# Mutating a minibinder against a Lysinibacillus histidine kinase

The target is a histidine kinase from Lysinibacillus.

Target sequence: MKTSEYRLLEAQQAERVRMSYYLHDHVLQNLIFLARDLEELYDTEQSDKRLTAVWLKCLYDTQRDIRMLCDDLYPYIIDQAGLDAAEGTNRARVMVVQG

Starting binder sequence: MIFRKILKRLIDILFELADAMLRNPQIRKRLYRFFEKLYKIFDEVFKAFLDDDEDRELKKAWKRAKKLFKKILERVEEEEEEEEEEEEED

Every structure and outcome here is computed, so the verdicts reflect predicted interface quality and not measured affinity.

## Round 1: K5R

In the starting design, our first baseline, K5 on the binder's first helix lies against target D37 and forms a salt bridge with it. What happens when it becomes arginine?

Prediction: The modelled interaction gets stronger, and K5R joins the baseline. R5 keeps the bridge to target D37 and adds one to E40. Arginine's broad, charged tip probably spans these neighboring acidic residues more easily than lysine's single amine.

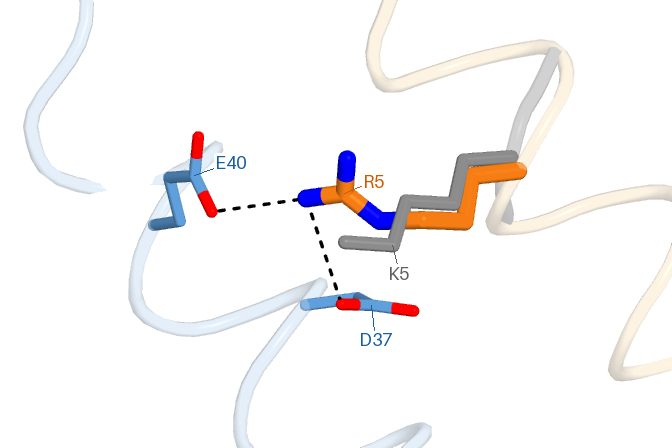
K5R beside target D37 and E40, with the old side chain gray, the new one orange and target residues blue. Each close-up shows one of several predicted models, with close polar atoms joined by dashes; some don't hold up in repeat predictions, and the text doesn't count them.

## Round 2: I2L

Near the start of helix 1, binder I2 rests against target E40 and L41. How does its isomer leucine compare?

Prediction: The rank is about the same, so the baseline keeps I2. Leucine touches both target residues and also reaches D37. The site seems to accept either branching pattern in a hydrophobic side chain of this size.

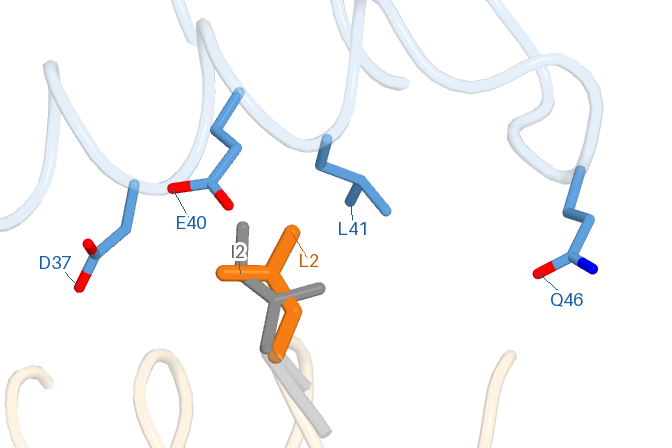
I2L with target D37, E40, L41 and Q46.

## Round 3: R30T

Binder R30, in helix 2, leans on target L69 and pairs its charge with target D72. What does threonine do here?

Prediction: Predicted affinity decreases, and R30 stays. T30 only grazes target L69 and makes no salt bridge. The likely cause is that a short, neutral side chain supplies neither arginine's reach nor its charge.

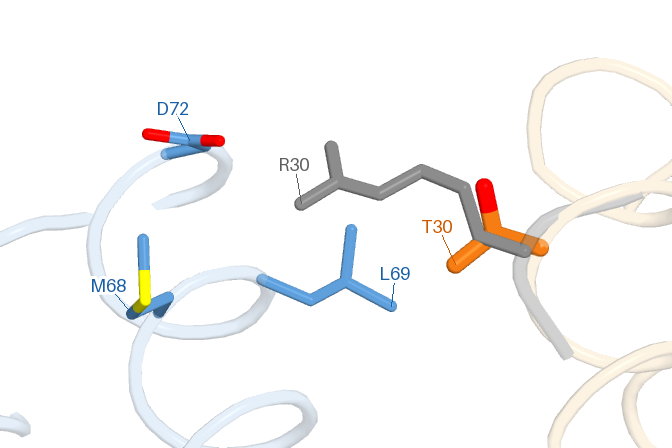
R30T with target M68, L69 and D72.

## Round 4: I2A

Binder I2, which contacts target E40 and L41, now becomes alanine. How does the design fare?

Prediction: It ranks far lower, and the mutation is dropped. No reliable bound arrangement emerges, so the new contacts are unknown. Since leucine is tolerated, position 2 probably needs more hydrophobic bulk than a methyl group offers.

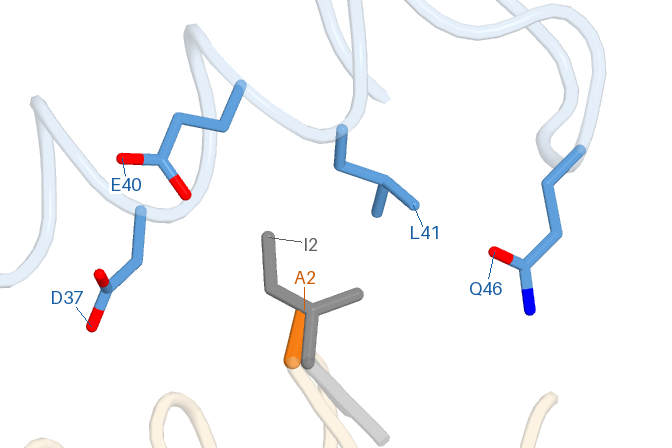
I2A with target D37, E40, L41 and Q46.

## Round 5: F34I

From helix 2, binder F34 covers target T62, D65 and I66. What follows when isoleucine replaces the aromatic residue?

Prediction: Predicted affinity is essentially unchanged, and the baseline retains F34. I34 meets the same target residues, while binder L31 picks up a contact with target L69. Nonpolar packing appears to matter more here than the ring itself.

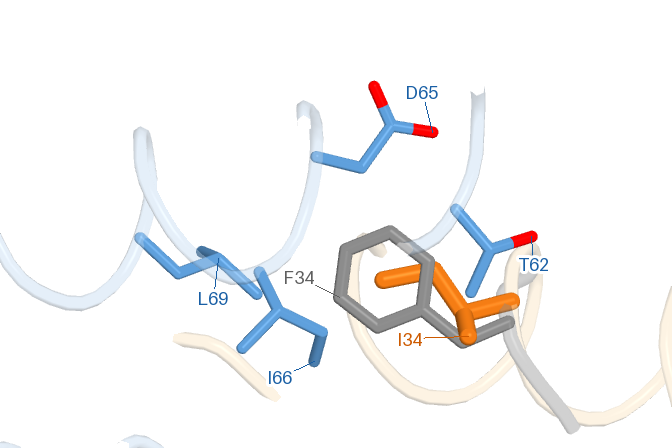
F34I with target T62, D65, I66 and L69.

## Round 6: M1N/A20P

The binder's terminal M1 has no consistent target contact, while its A20, in helix 1, sits against target M19 and Y22. What is the effect of asparagine at position 1 together with proline at 20?

Prediction: The pair is expected to hurt greatly and is set aside. N1 makes no lasting contact, and P20 still touches target M19 and Y22. Elsewhere, binder N24 loses target M19, binder F34 trades target D65 and I66 for target L31, and binder L31 gains target L69. Proline lacks the backbone NH that a helix uses for hydrogen bonding, so distortion is plausible, though neither mutation is tested alone.

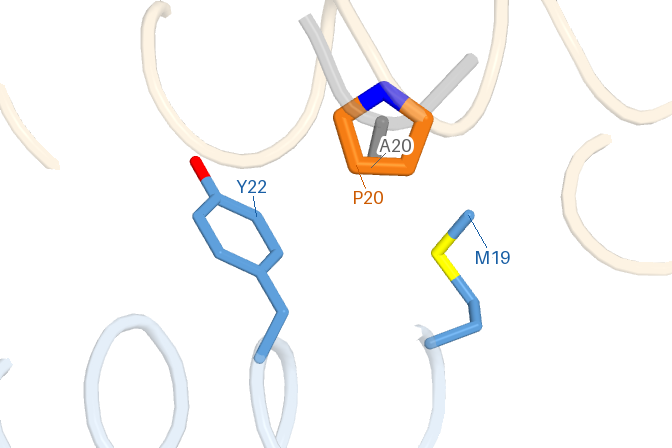
A20P with target M19 and Y22.

## Round 7: I6R

Binder I6, on helix 1, nestles among target L34, D37, L38 and L41. How does arginine do in its place?

Prediction: The variant is far inferior by the score, so I6 remains. The binder cannot be placed on the target with confidence. Although target D37 offers an opposite charge, the other neighbors are leucines, and burying a charged group among them is probably costly.

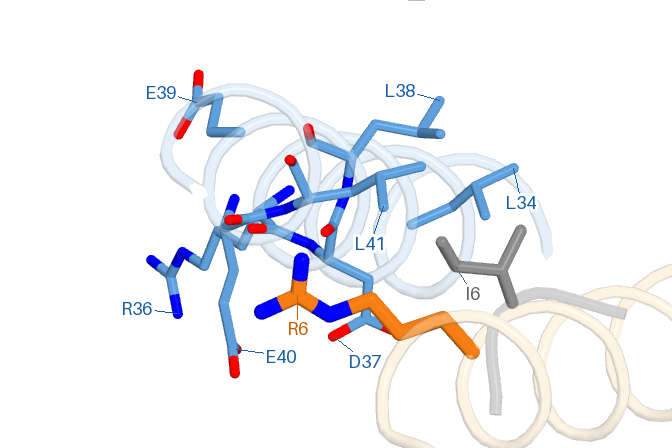
I6R laid onto the baseline's pose, with target L34, R36, D37, L38, E39, E40 and L41.

## Round 8: I13L

Midway along helix 1, binder I13 touches target N30, L31 and L34. Does a switch to leucine change the ranking?

Prediction: The design ranks much lower, and I13 is kept. L13 holds target N30 and L31 but exchanges L34 for V27. Binder E16 also loses its contact with target Y22, and binder A20 with target M19. Unlike position 2, this site seems sensitive to shape, perhaps because different branching shifts how the helix sits.

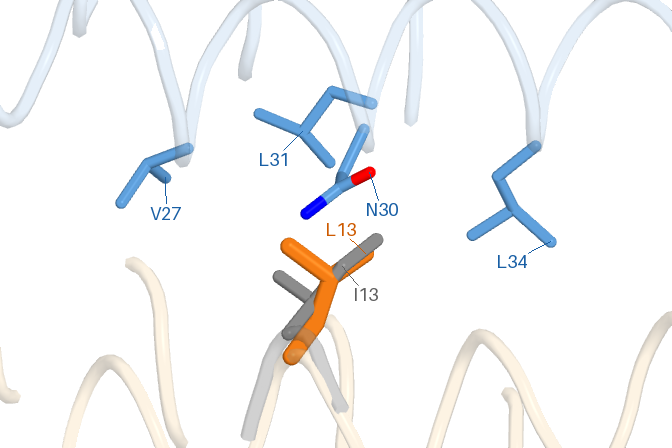
I13L with target V27, N30, L31 and L34.

## Round 9: L31H

The binder's L31, in helix 2, lies against target L23. What does histidine bring to this position?

Prediction: Predicted affinity decreases sharply, leaving the baseline as it is. The modelled complex is too uncertain to assign contacts. A polar imidazole ring is probably a poor partner for the target's leucine.

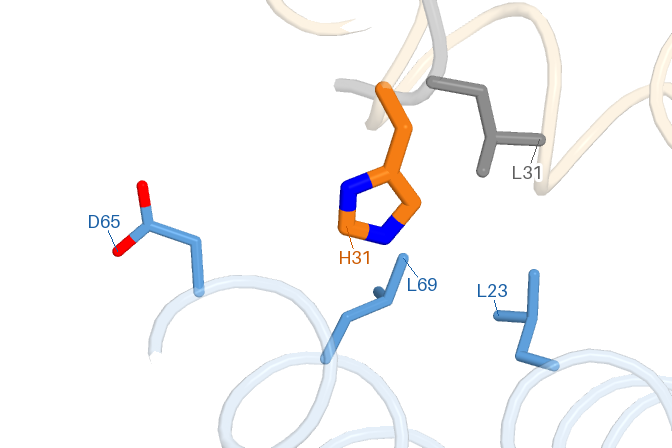
L31H superimposed on the baseline's pose, with target L23, D65 and L69.

## Round 10: A20K

Binder A20 presents its methyl group to target M19 and Y22. What happens with lysine there?

Prediction: The modelled interaction gets much weaker, and A20 stays. No dependable binding geometry is found. A long, charged side chain may not fit where the helix approaches the target. Together with the proline variant, this suggests a preference for a small residue that suits a helix.

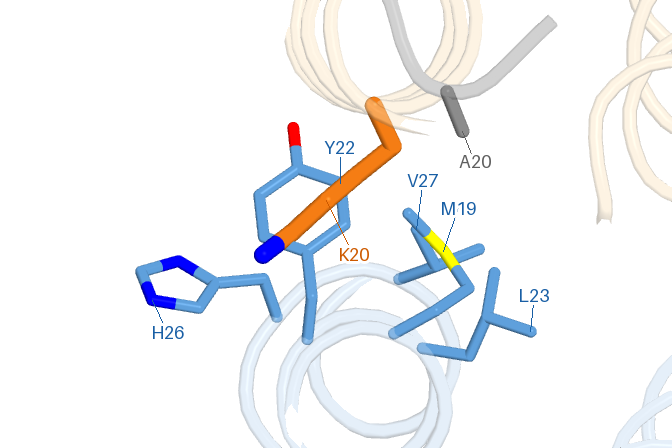
A20K laid onto the baseline's pose, with target M19, Y22, L23, H26 and V27.

## Round 11: L31Y

Binder L31, the partner of target L23, changes to tyrosine. How does this variant compare with the baseline?

Prediction: It is much inferior by the score and is discarded. As with histidine, its placement on the target is unresolved. Both replacements carry rigid rings with polar atoms, which suggests that this site favors the shape and nonpolar character of leucine.

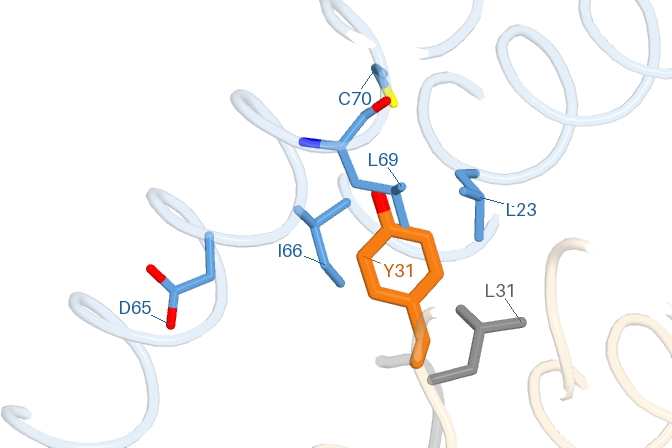
L31Y overlaid on the baseline's pose, with target L23, D65, I66, L69 and C70.

## Round 12: K37N/E44F

On helix 2, binder K37 touches target C58 and forms a salt bridge with target D65. Binder E44 rests on target W55 and hydrogen-bonds to it. What do asparagine at 37 and phenylalanine at 44 do together?

Prediction: Predicted affinity falls steeply, so neither is adopted. N37 still touches target C58 and F44 still touches target W55, but the salt bridge and hydrogen bond disappear. Binder I41 loses target L59, while binder L31 gains target L69. The missing polar interactions are a likely cause, although the two mutations' shares cannot be separated.

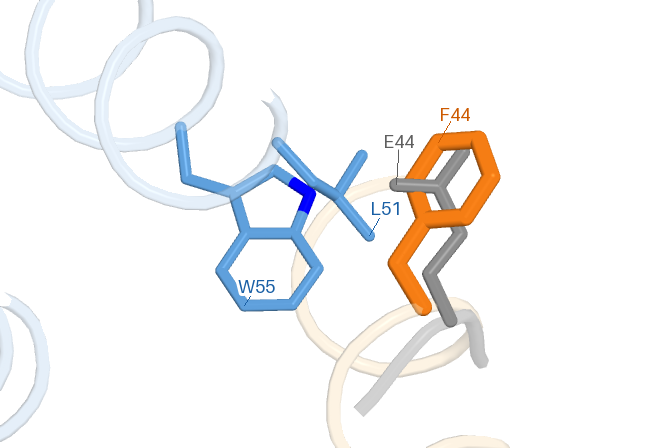
E44F with target L51 and W55.

## Round 13: F3L/R9K

In helix 1, binder F3 contacts target L41, and binder R9 lies along target F33 and L34 while forming a salt bridge to D37. How does the design respond to leucine at 3 and lysine at 9?

Prediction: It ranks far below the baseline, which keeps F3 and R9. L3 and K9 preserve those contacts, with K9 also pressing against target D37, so the local contacts do not explain the drop. Farther along, binder E16 loses target Y22 and binder A20 loses target M19. This hints at a helix shift that either mutation could cause.

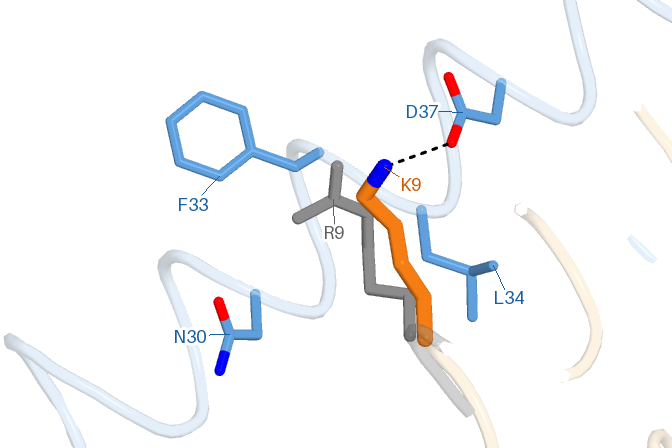
R9K with target N30, F33, L34 and D37.

## Round 14: E44P

Binder E44 meets target W55 through both packing and a hydrogen bond. What is the result of substituting proline?

Prediction: This mutation is expected to hurt severely and is not kept. P44 has no persistent target contact. Binder F3 and F42 now touch target W55, while binder E16, L38 and I41 lose their packing against target Y22, L31 and L59, respectively. Beyond removing the hydrogen bond, proline probably disturbs helix 2.

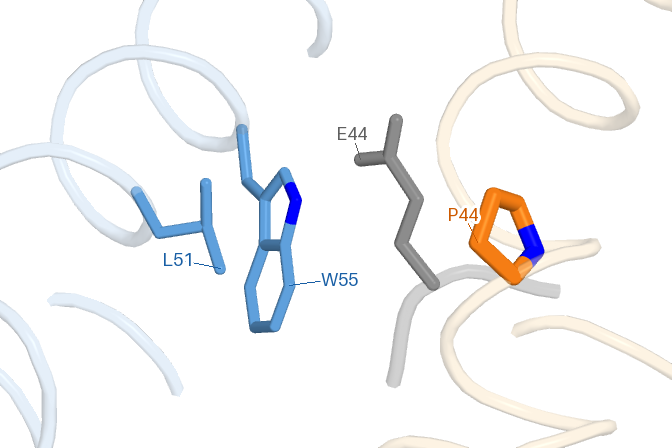
E44P with target L51 and W55.

## Round 15: E44Q

The same binder glutamate, hydrogen-bonded to target W55, now becomes glutamine. Where does this variant rank?

Prediction: It is roughly level with the baseline, so E44 stays. Q44 preserves both the packing and the hydrogen bond with target W55. That bond, absent with phenylalanine and proline, appears to matter more than the negative charge.

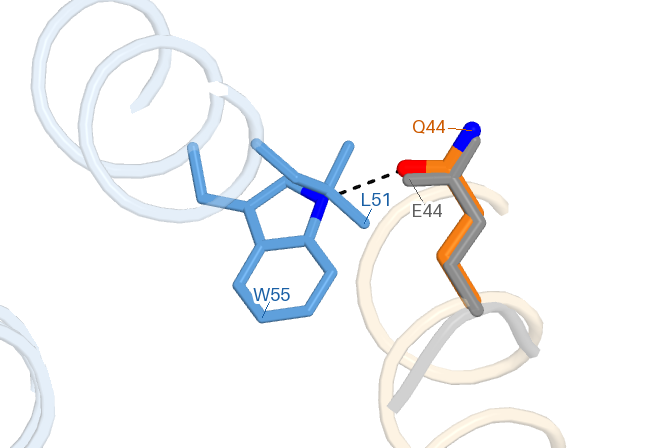
E44Q with target L51 and W55.

## Round 16: E16L/N24W

Binder E16, in helix 1, touches target Y22 and H26 and hydrogen-bonds to target N30. Binder N24, in the loop between the helices, touches target M19. What comes of leucine at 16 and tryptophan at 24?

Prediction: Predicted affinity increases, and both mutations join K5R in the baseline. L16 gives up the bond to target N30, stays against H26 and uses its backbone to hydrogen-bond to Y22. W24 spreads across target E15, R18, M19 and Y22, with a hydrogen bond to E15. Meanwhile, binder A20, I27 and I41 lose target M19, L69 and L59, respectively. The broad indole surface may outweigh these losses, but the gain can be credited only to the pair.

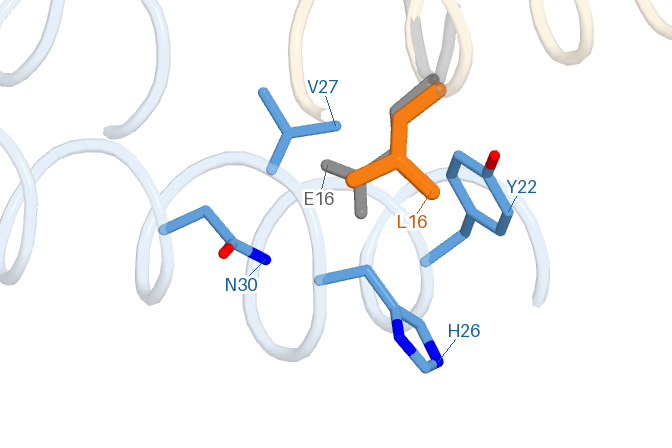
E16L with target Y22, H26, V27 and N30.

## Round 17: R9F/K37M

Binder R9 contacts target F33 and L34 and forms a salt bridge with D37. Binder K37 contacts target C58 and forms one with D65. What happens with phenylalanine at 9 and methionine at 37?

Prediction: The modelled interaction becomes far weaker, and the baseline is unchanged. There is no trustworthy complex from which to read contacts. Neither new side chain can form a salt bridge, which plausibly leaves both target aspartates without these partners, but either mutation could dominate the loss.

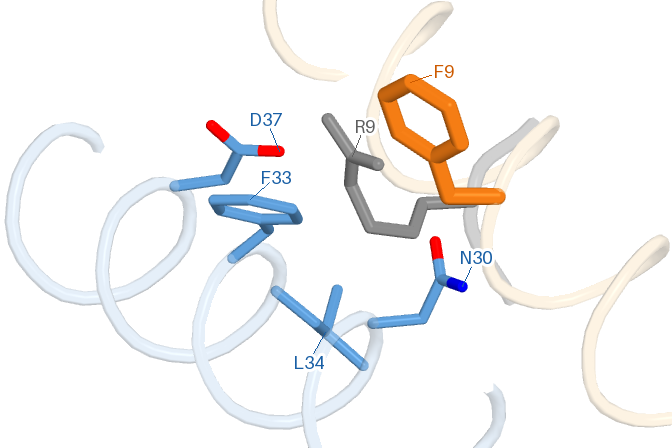
R9F laid onto the baseline's pose, with target N30, F33, L34 and D37.

## Round 18: L7F

Binder L7 sits in helix 1 with no regular contact to the target. How does phenylalanine compare?

Prediction: The ranking hardly moves, and L7 is retained. F7 does not engage the target either, so its extra bulk probably lies outside the interface.

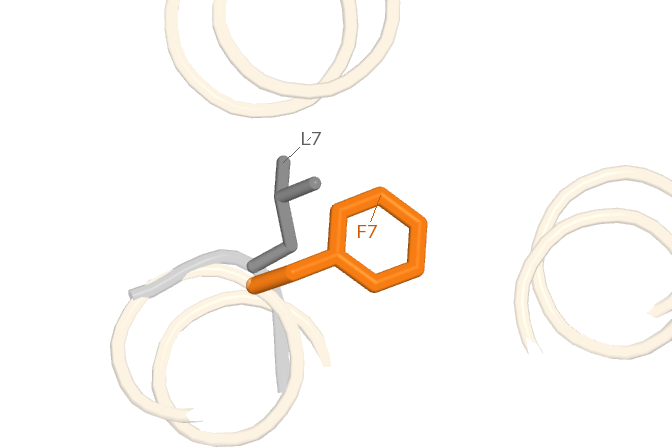
L7F, with no target residue near enough to be drawn.

## Round 19: L38F/F49Y

In helix 2, binder L38 touches target L31, and binder F49 lies against target L41 and W55. What do phenylalanine at 38 and tyrosine at 49 change?

Prediction: Predicted affinity stays about the same, so neither is carried forward. F38 keeps target L31 and adds L59 and T62. Y49 keeps target L41 and W55, adds S47 and hydrogen-bonds to the backbone of D48. Binder I27 also regains target L69. The contacts do not explain why these additions bring no clear benefit.

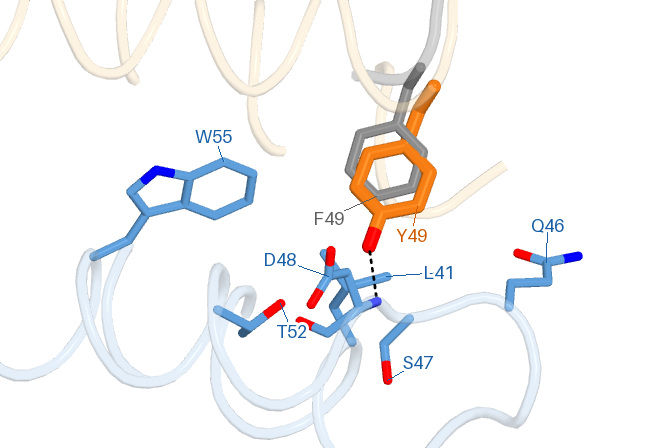
F49Y with target L41, Q46, S47, D48, T52 and W55.

## The final design: K5R/E16L/N24W

The best design overall carries K5R/E16L/N24W. It is far superior to the starting binder by the score, and its interface is predicted with confidence.

Final binder sequence: MIFRRILKRLIDILFLLADAMLRWPQIRKRLYRFFEKLYKIFDEVFKAFLDDDEDRELKKAWKRAKKLFKKILERVEEEEEEEEEEEEED

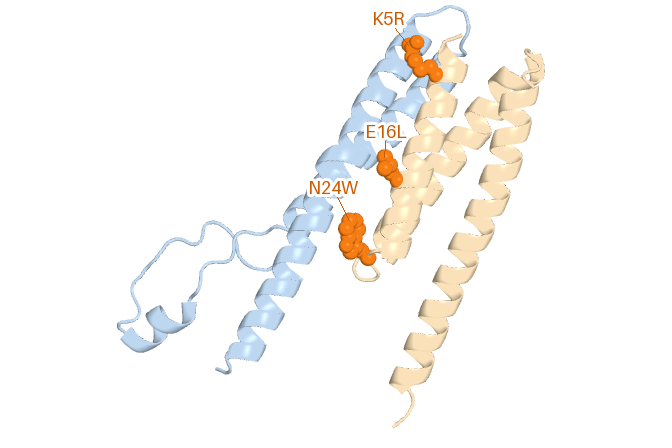
The whole final complex, with the target pale blue, the binder pale orange and the side chains changed by K5R/E16L/N24W as orange spheres.

## What this target wants from a binder

On the binder's first helix, the predictions favor well-fitted aliphatic side chains facing the target's L31, L34, L38 and L41. That means isoleucine at binder positions 6 and 13, and isoleucine or leucine at 2. Beside this strip they favor positive charge, with binder R5 bridging target D37 and E40 and binder R9 bridging D37.

Around the binder's loop, a small A20 is favored along with the L16/W24 pair, which covers target E15, R18, M19, Y22 and H26.

On helix 2, the predictions favor binder L31 against target L23, phenylalanine or isoleucine at 34, and glutamate or glutamine at 44 to hydrogen-bond with target W55. Binder R30 and K37 supply salt bridges to target D72 and D65, though the case for K37, like that for R9, rests on paired mutations.

In the binder, the predictions argue against long, charged residues at 6 or 20, polar rings at 31, alanine at 2, leucine at 13, proline within the helices and removal of the salt bridges. Extra bulk at 7, or at 38 and 49 together, is tolerated but offers no clear predicted gain.